Client: My target is a bacterial acylphosphatase: MTTWRWVVEGRVQGVGFRYFTTHAARSLGLRGWVRNRADGTVEIEVTGDASAVARLRLRVEMGPPGAHVSRIEEEALNRQPLDPLTGQPVGEGFGTIR

The starting nanobody is: QVQLQESGGGLVQAGGSLRLSCTVSGRTPSDFSLGWFRQAAGKGREFVAAMLWSSGLAYHTDSVKGRFTISKDSAKNTMYLQMNSLKPEDTAVYYCAHARSLVFLVAGRNIDNWGQGTQVTVSS

Here is the predicted structure of the unmutated complex.
Amino acid sequence: MTTWRWVVEGRVQGVGFRYFTTHAARSLGLRGWVRNRADGTVEIEVTGDASAVARLRLRVEMGPPGAHVSRIEEEALNRQPLDPLTGQPVGEGFGTIR
Amino acid sequence: QVQLQESGGGLVQAGGSLRLSCTVSGRTPSDFSLGWFRQAAGKGREFVAAMLWSSGLAYHTDSVKGRFTISKDSAKNTMYLQMNSLKPEDTAVYYCAHARSLVFLVAGRNIDNWGQGTQVTVSS
Repeated sequence: MTTWRWVVEGRVQGVGFRYFTTHAARSLGLRGWVRNRADGTVEIEVTGDASAVARLRLRVEMGPPGAHVSRIEEEALNRQPLDPLTGQPVGEGFGTIR
Repeated sequence: QVQLQESGGGLVQAGGSLRLSCTVSGRTPSDFSLGWFRQAAGKGREFVAAMLWSSGLAYHTDSVKGRFTISKDSAKNTMYLQMNSLKPEDTAVYYCAHARSLVFLVAGRNIDNWGQGTQVTVSS
């Protein structure tokens, strides 16, 4: 089990990126969340099997049609995914927040 | 076209230390990571440690935490693995590896390049 935060930069909002990410993560059995940030980026926290996380990373690099991913900032976390508004652990599954 | 050259392997008694080096050359992409893997005789290649080159953010597998430290010298384009308190079970060929993301190194998937490896032998 590994836990990561990604901040996806580029033309990534308004292009279905959150739905794309949520769908891919669920099909891979991953837990976490995705959201739009005010600075135009997409932020993801994800936990799960390292191979499944790597597969999600490939999908995020590609993005949905209409997206252009220019950079992904990444950080390894020593904690479970936390809701950025409440600071509380998220539930099971993967979802869009805010 | 990243090229990797390991060095620093050798024979050491249990409890001893070694420092491995991995020198990076060629064209490096903006999002790249380097890592160390090892392969003991008759076993698969296993992840040891990795770092994101730009920030130095590091990740170590649990079995080496507190004993091994990954680091870099950007001026020399060199990544290091400092191995302390060595045990016979650390005996393996150690490989440097390159990937676009730490996630790929930790998963052992989508590795872009491997070095030739350097032997580390820890005698009891």

Where does it sit?

Consultant: In the model, its CDR3 loop lies across a target helix, Ala50 to Glu61, and strands carrying Trp4, Trp6 and Glu74, with CDR2 alongside. Numbering is sequential along each chain, not an antibody scheme. All structures and outcomes here are computed predictions, untested by experiment.

Client: The baseline is the best design so far. In L52F/L57Y/L102F, binder Leu52 grazes target Glu74, Leu57 rests on Glu75, and Leu102 packs against Trp4 while its backbone hydrogen-bonds to Glu74. Would switching improve our hit?

Consultant: No, a large predicted setback. Both phenylalanines meet target Trp4 and the tyrosine meets Ala76, but the backbone bond and several CDR3 contacts disappear. Three rings together may crowd the site.

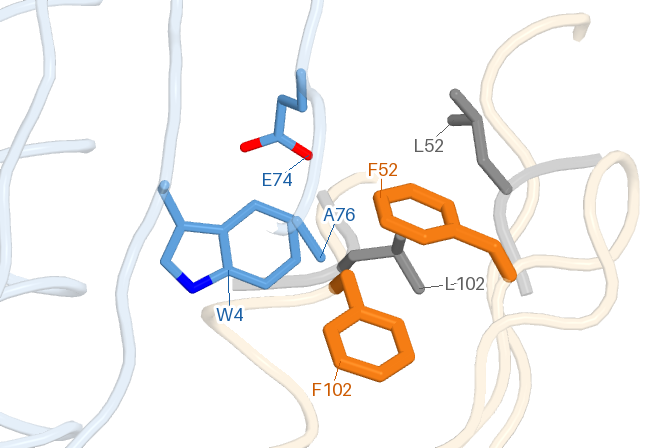
L102F and L52F by target Trp4, Glu74 and Ala76, with old side chains gray, new ones orange and target residues blue. Throughout, dashed lines are the polar contacts of just the one model drawn; a bond that most other predictions lack is treated as absent in the text.

Client: D31Y/L102E/N110M changes binder Leu102 again, plus CDR1's Asp31, which brushes target Arg71 and Ile72, and CDR3's Asn110, which rests on Leu58. Is it an upgrade?

Consultant: No, a steep predicted downgrade, with no reliable placement on the target. A carboxylate may suit target Trp4 and Glu74 poorly, but no edit is isolated.

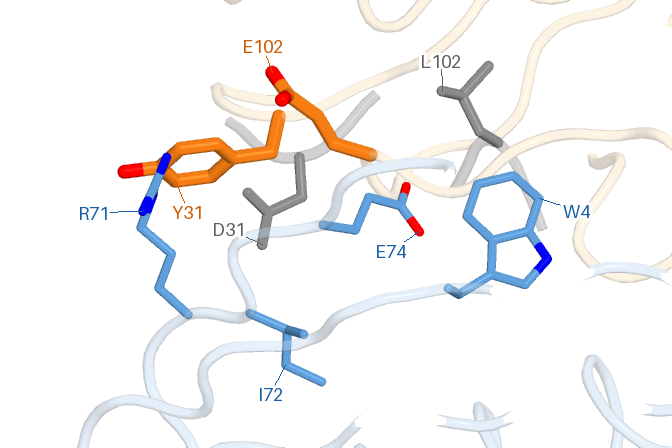
L102E and D31Y overlaid on the earlier pose, near target Trp4, Arg71, Ile72 and Glu74.

Client: Binder Arg109, in CDR3, hydrogen-bonds to target Ser51 and lies against Arg55. Does R109E favour or disfavour complex formation?

Consultant: Favours it, in the predictions. The glutamate keeps the bond to target Ser51, and removing a positive charge beside Arg55 probably relieves repulsion. This becomes the baseline.

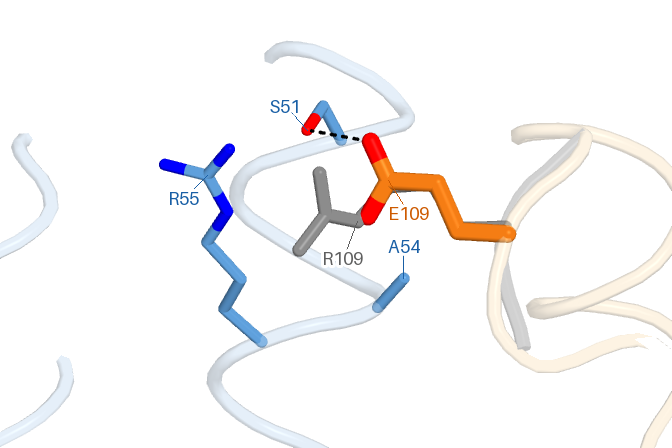
R109E beside target Ser51, Ala54 and Arg55.

Client: Would N110G, at the binder asparagine resting on target Leu58, change binding?

Consultant: Yes, it is predicted to bind more weakly. Glycine makes no lasting contact and may loosen the loop.

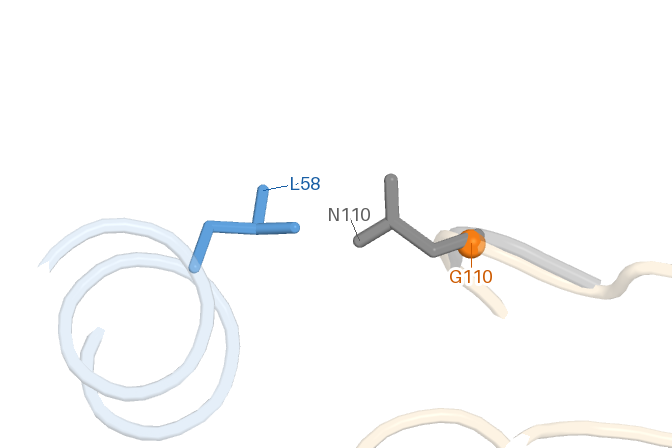
N110G beside target Leu58.

Client: How would you characterise N110S, at that same contact?

Consultant: Neutral: predicted binding is unaltered, so Asn110 stays. Serine only grazes target Leu58, suggesting that glycine's cost involves flexibility or losing the side chain entirely.

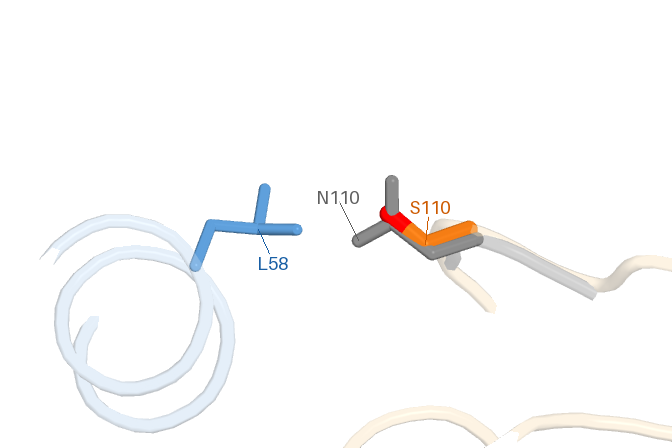
N110S beside target Leu58.

Client: Would L102V, where the binder meets target Trp4 and Glu74, improve our hit?

Consultant: No, it's a lateral change in the model, and isn't kept. Valine preserves the packing and backbone bond, so a shorter hydrophobic side chain apparently suffices.

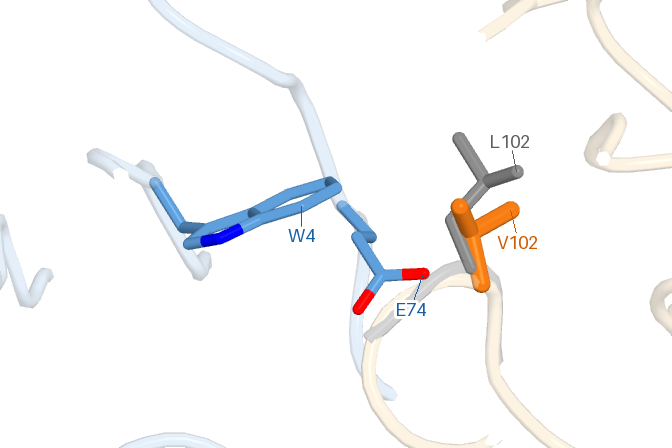
L102V beside target Trp4 and Glu74.

Client: L52S/S54R/L57M is all CDR2. Binder Leu52 skims target Glu74, Ser54 has no steady partner, and Leu57 lies on Glu75. An upgrade?

Consultant: Yes, a predicted upgrade, and all three carry forward. Binder Met57 spreads over target Glu74, Glu75 and Ala76, while Ser52 makes no stable contact and Arg54 approaches the similarly charged Arg71. Methionine's flexible reach may outweigh that repulsion, though the credit is shared.

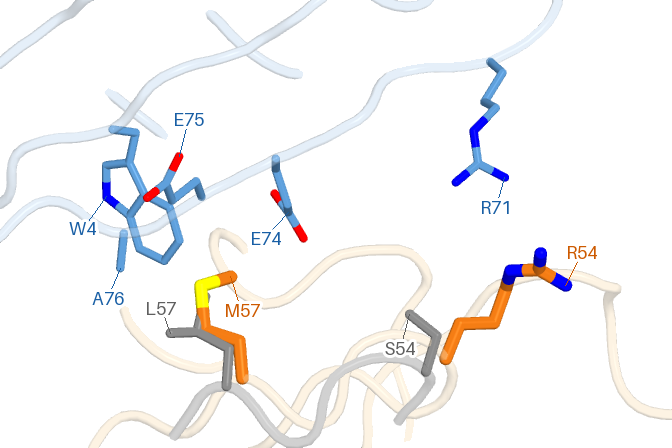
L57M and S54R near target Trp4, Arg71, Glu74, Glu75 and Ala76.

Client: Binder Ser101, in CDR3, hydrogen-bonds to target Arg57 and Glu74. Does S101H favour the complex?

Consultant: It disfavours it, by prediction. Histidine bonds to target Arg57 and Glu61 but gives up Glu74, and binder Val103 leaves Trp6. Despite new contacts elsewhere, the ring probably fits less well than a small hydroxyl.

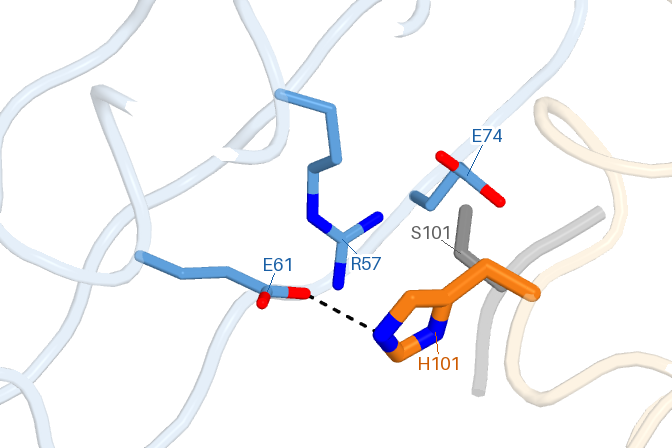
S101H among target Arg57, Glu61 and Glu74.

Client: Take R54L/M57F/Y59M. Binder Arg54 is near target Arg71, Met57 covers Glu74 to Ala76, and Tyr59 rests on Ala76. Would it bind differently?

Consultant: Yes, more weakly in the model. Binder Leu54 finds no partner, Phe57 keeps only target Ala76, and Met59 touches Trp4 and Ala76, while Val106 slips off Trp4. Reduced strand coverage may contribute.

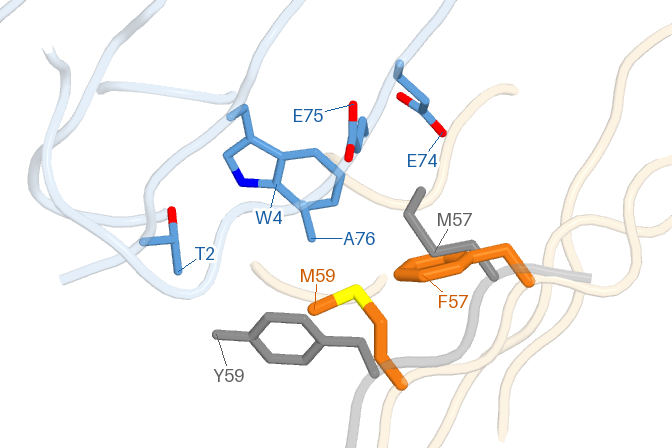
M57F and Y59M near target Thr2, Trp4, Glu74, Glu75 and Ala76.

Client: M57F/V103L/F104N changes that methionine and two CDR3 residues. Binder Val103 nestles among target Trp4, Trp6, Val53 and Ala54; Phe104 lies on Ala54, Arg57, Leu58 and Glu61. What is the effect?

Consultant: Unfavourable: predicted binding suffers, and the nanobody docks differently. Binder Phe57 takes over Val103's pocket, Leu103 moves to target Leu58, Glu61 and Met62, and Asn104 has no firm contact. The original hydrophobic pair likely helps set the pose.

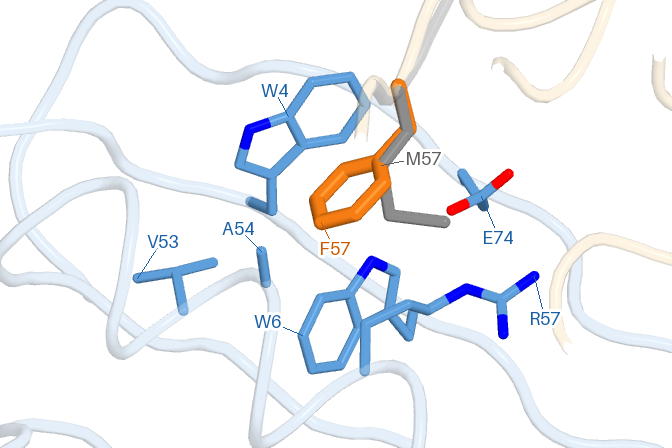
M57F by target Trp4, Trp6, Val53, Ala54, Arg57 and Glu74, with the old binder overlaid on the new pose.

Client: Would L102G, removing the binder side chain on target Trp4, improve our hit?

Consultant: No, a major predicted setback, with no dependable pose. Glycine could still make the backbone bond to target Glu74, so lost packing or added flexibility is the likelier cause.

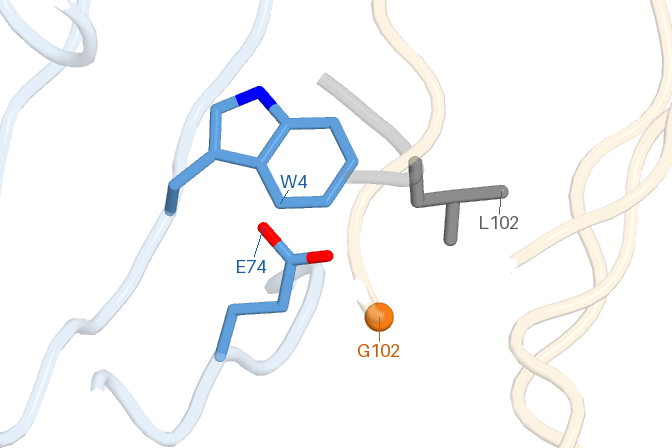
L102G overlaid on the earlier pose, by target Trp4 and Glu74.

Client: In D31E/Y59P/L102F, binder Asp31 brushes target Arg71, Tyr59 rests on Ala76, and Leu102 meets Trp4 and Glu74. Is that an upgrade?

Consultant: No, a severe downgrade in the predictions. Binder Glu31 forms a salt bridge with target Arg71 and Phe102 keeps both contacts, but Pro59 hardly reaches Ala76 and Val106 loses Trp4. Proline may distort the backbone, or phenylalanine may crowd its neighbours.

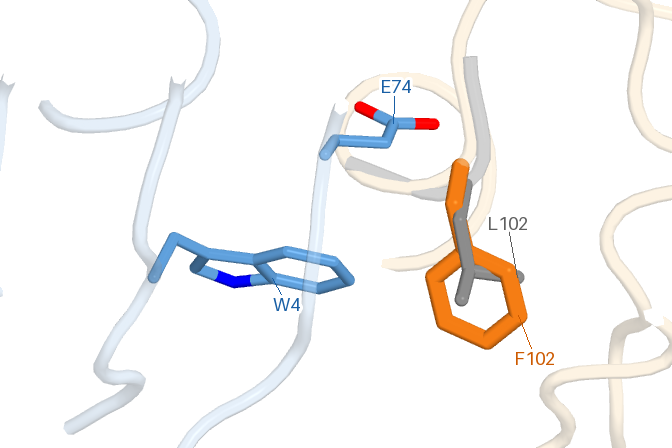
L102F beside target Trp4 and Glu74.

Client: D31E/S101E/V106S alters binder Asp31 near target Arg71, Ser101 bonded to Arg57 and Glu74, and Val106 packed on Trp4. Is the complex favoured?

Consultant: Strongly disfavoured, the model says. Binder Glu101 pairs with target Arg57 but faces negative Glu74. Glu31 only skims Arg71, Ser106 scarcely reaches Trp4, and Val103 loses Trp6 and Val53. Repulsion and poorer packing probably outweigh the new salt bridges, including binder Glu109's with target Arg55.

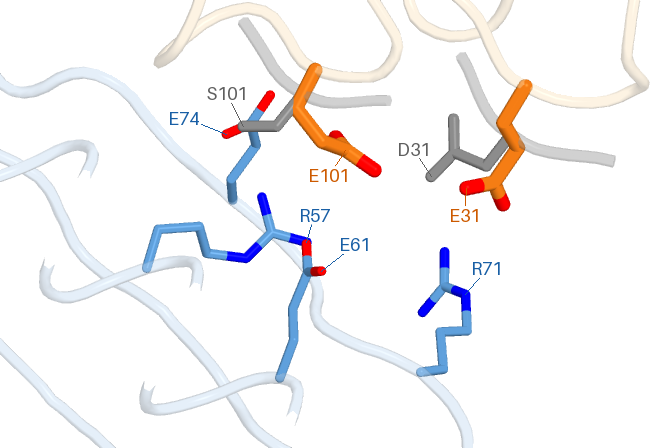
S101E and D31E near target Arg57, Glu61, Arg71 and Glu74.

Client: Binder Leu102 still meets target Trp4 and Glu74. Would L102V bind differently from the present baseline?

Consultant: Yes, more strongly by prediction, and it joins the baseline. Valine keeps both contacts, while binder Met57 gains target Trp4 and Val103 gains Arg57 and Glu74. This edit was neutral before CDR2 changed, so the smaller side chain may help by making room for methionine.

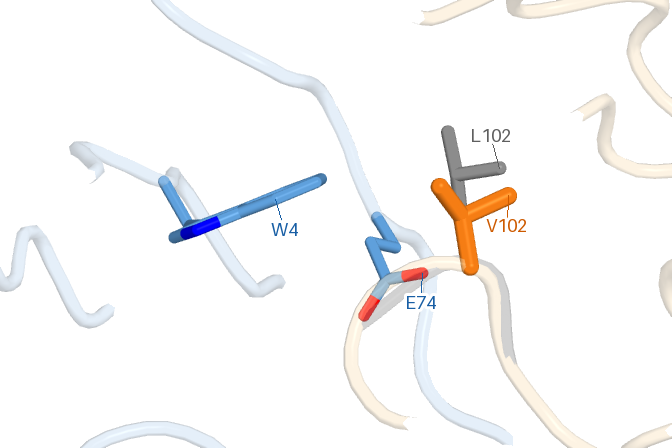
L102V beside target Trp4 and Glu74.

Client: How would you characterise R54E/Y59R/F104M? Binder Arg54 lies against target Arg71, Tyr59 now touches Trp4 and Ala76, and Phe104 covers the helix.

Consultant: Unfavourable: modelled binding suffers. Binder Glu54 forms a salt bridge with target Arg71, but Arg59 keeps only Ala76, Met104 keeps only Arg57 and Leu58, and Ser101 loses both hydrogen bonds. One charge pair apparently cannot offset those losses.

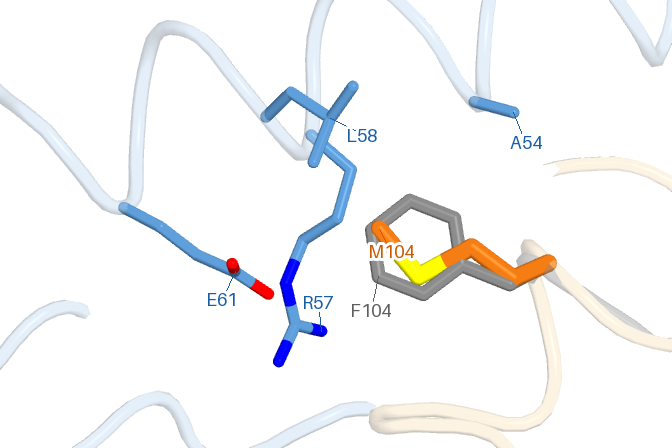
F104M against target Ala54, Arg57, Leu58 and Glu61.

Client: Binder Met57 now spans target Trp4 and Glu74 to Ala76. Would M57F alone improve our hit?

Consultant: No, a predicted setback. The ring loses target Glu74, as does binder Val103, and Tyr59 leaves Trp4. A rigid ring probably follows this surface less well than methionine.

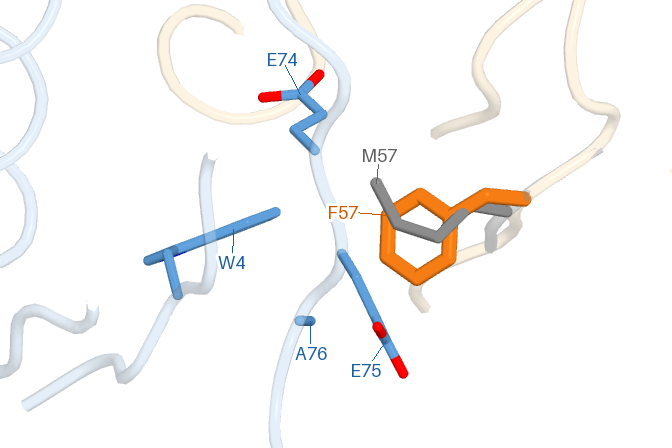
M57F against target Trp4, Glu74, Glu75 and Ala76.

Client: Binder Pro29, in CDR1, has no steady contact with the target. Is P29S an upgrade?

Consultant: No, a predicted sideways move, so proline stays. Serine finds no partner either, which probably explains it.

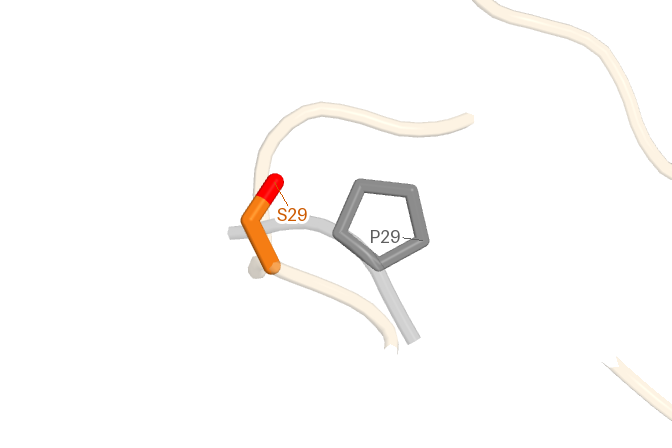
P29S, with no target residue close enough to draw.

Client: Which design comes out best?

Consultant: The one carrying L52S/S54R/L57M/L102V/R109E, predicted to bind far better than the start, with a confidently modelled interface: QVQLQESGGGLVQAGGSLRLSCTVSGRTPSDFSLGWFRQAAGKGREFVAAMSWRSGMAYHTDSVKGRFTISKDSAKNTMYLQMNSLKPEDTAVYYCAHARSVVFLVAGENIDNWGQGTQVTVSS

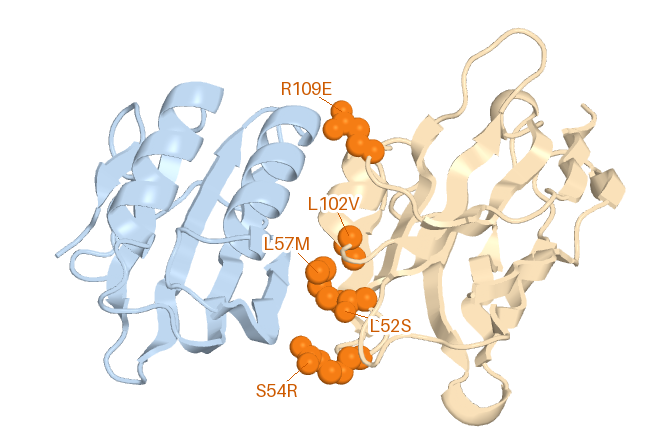
The final complex, target pale blue and binder pale orange, with changed side chains as orange spheres.

Client: What does this target want from a binder?

Consultant: The predictions favour a hydrophobic CDR3 centre: Val102 and Val106 on target Trp4, Val103 between the tryptophans and the helix, and Phe104 along that helix. Support for positions 103, 104 and 106 comes from contacts and combined edits only. In CDR2, they favour flexible Met57, with Tyr59 beside it, over target Trp4 and the strand ending at Ala76.

Around that centre, small, polar binder Ser101 bridges target Arg57 and Glu74, the backbone at 102 bonds to Glu74, and Arg100 pairs with Glu61. Glutamate is favoured over arginine at binder 109, and in the final model it forms a salt bridge with target Arg55.

On the binder, the predictions argue against glycine at 102 or 110, histidine at 101, phenylalanine at 57 and, less certainly, bulk or charge at 102. They give no reason to trade central packing for a salt bridge at the edge.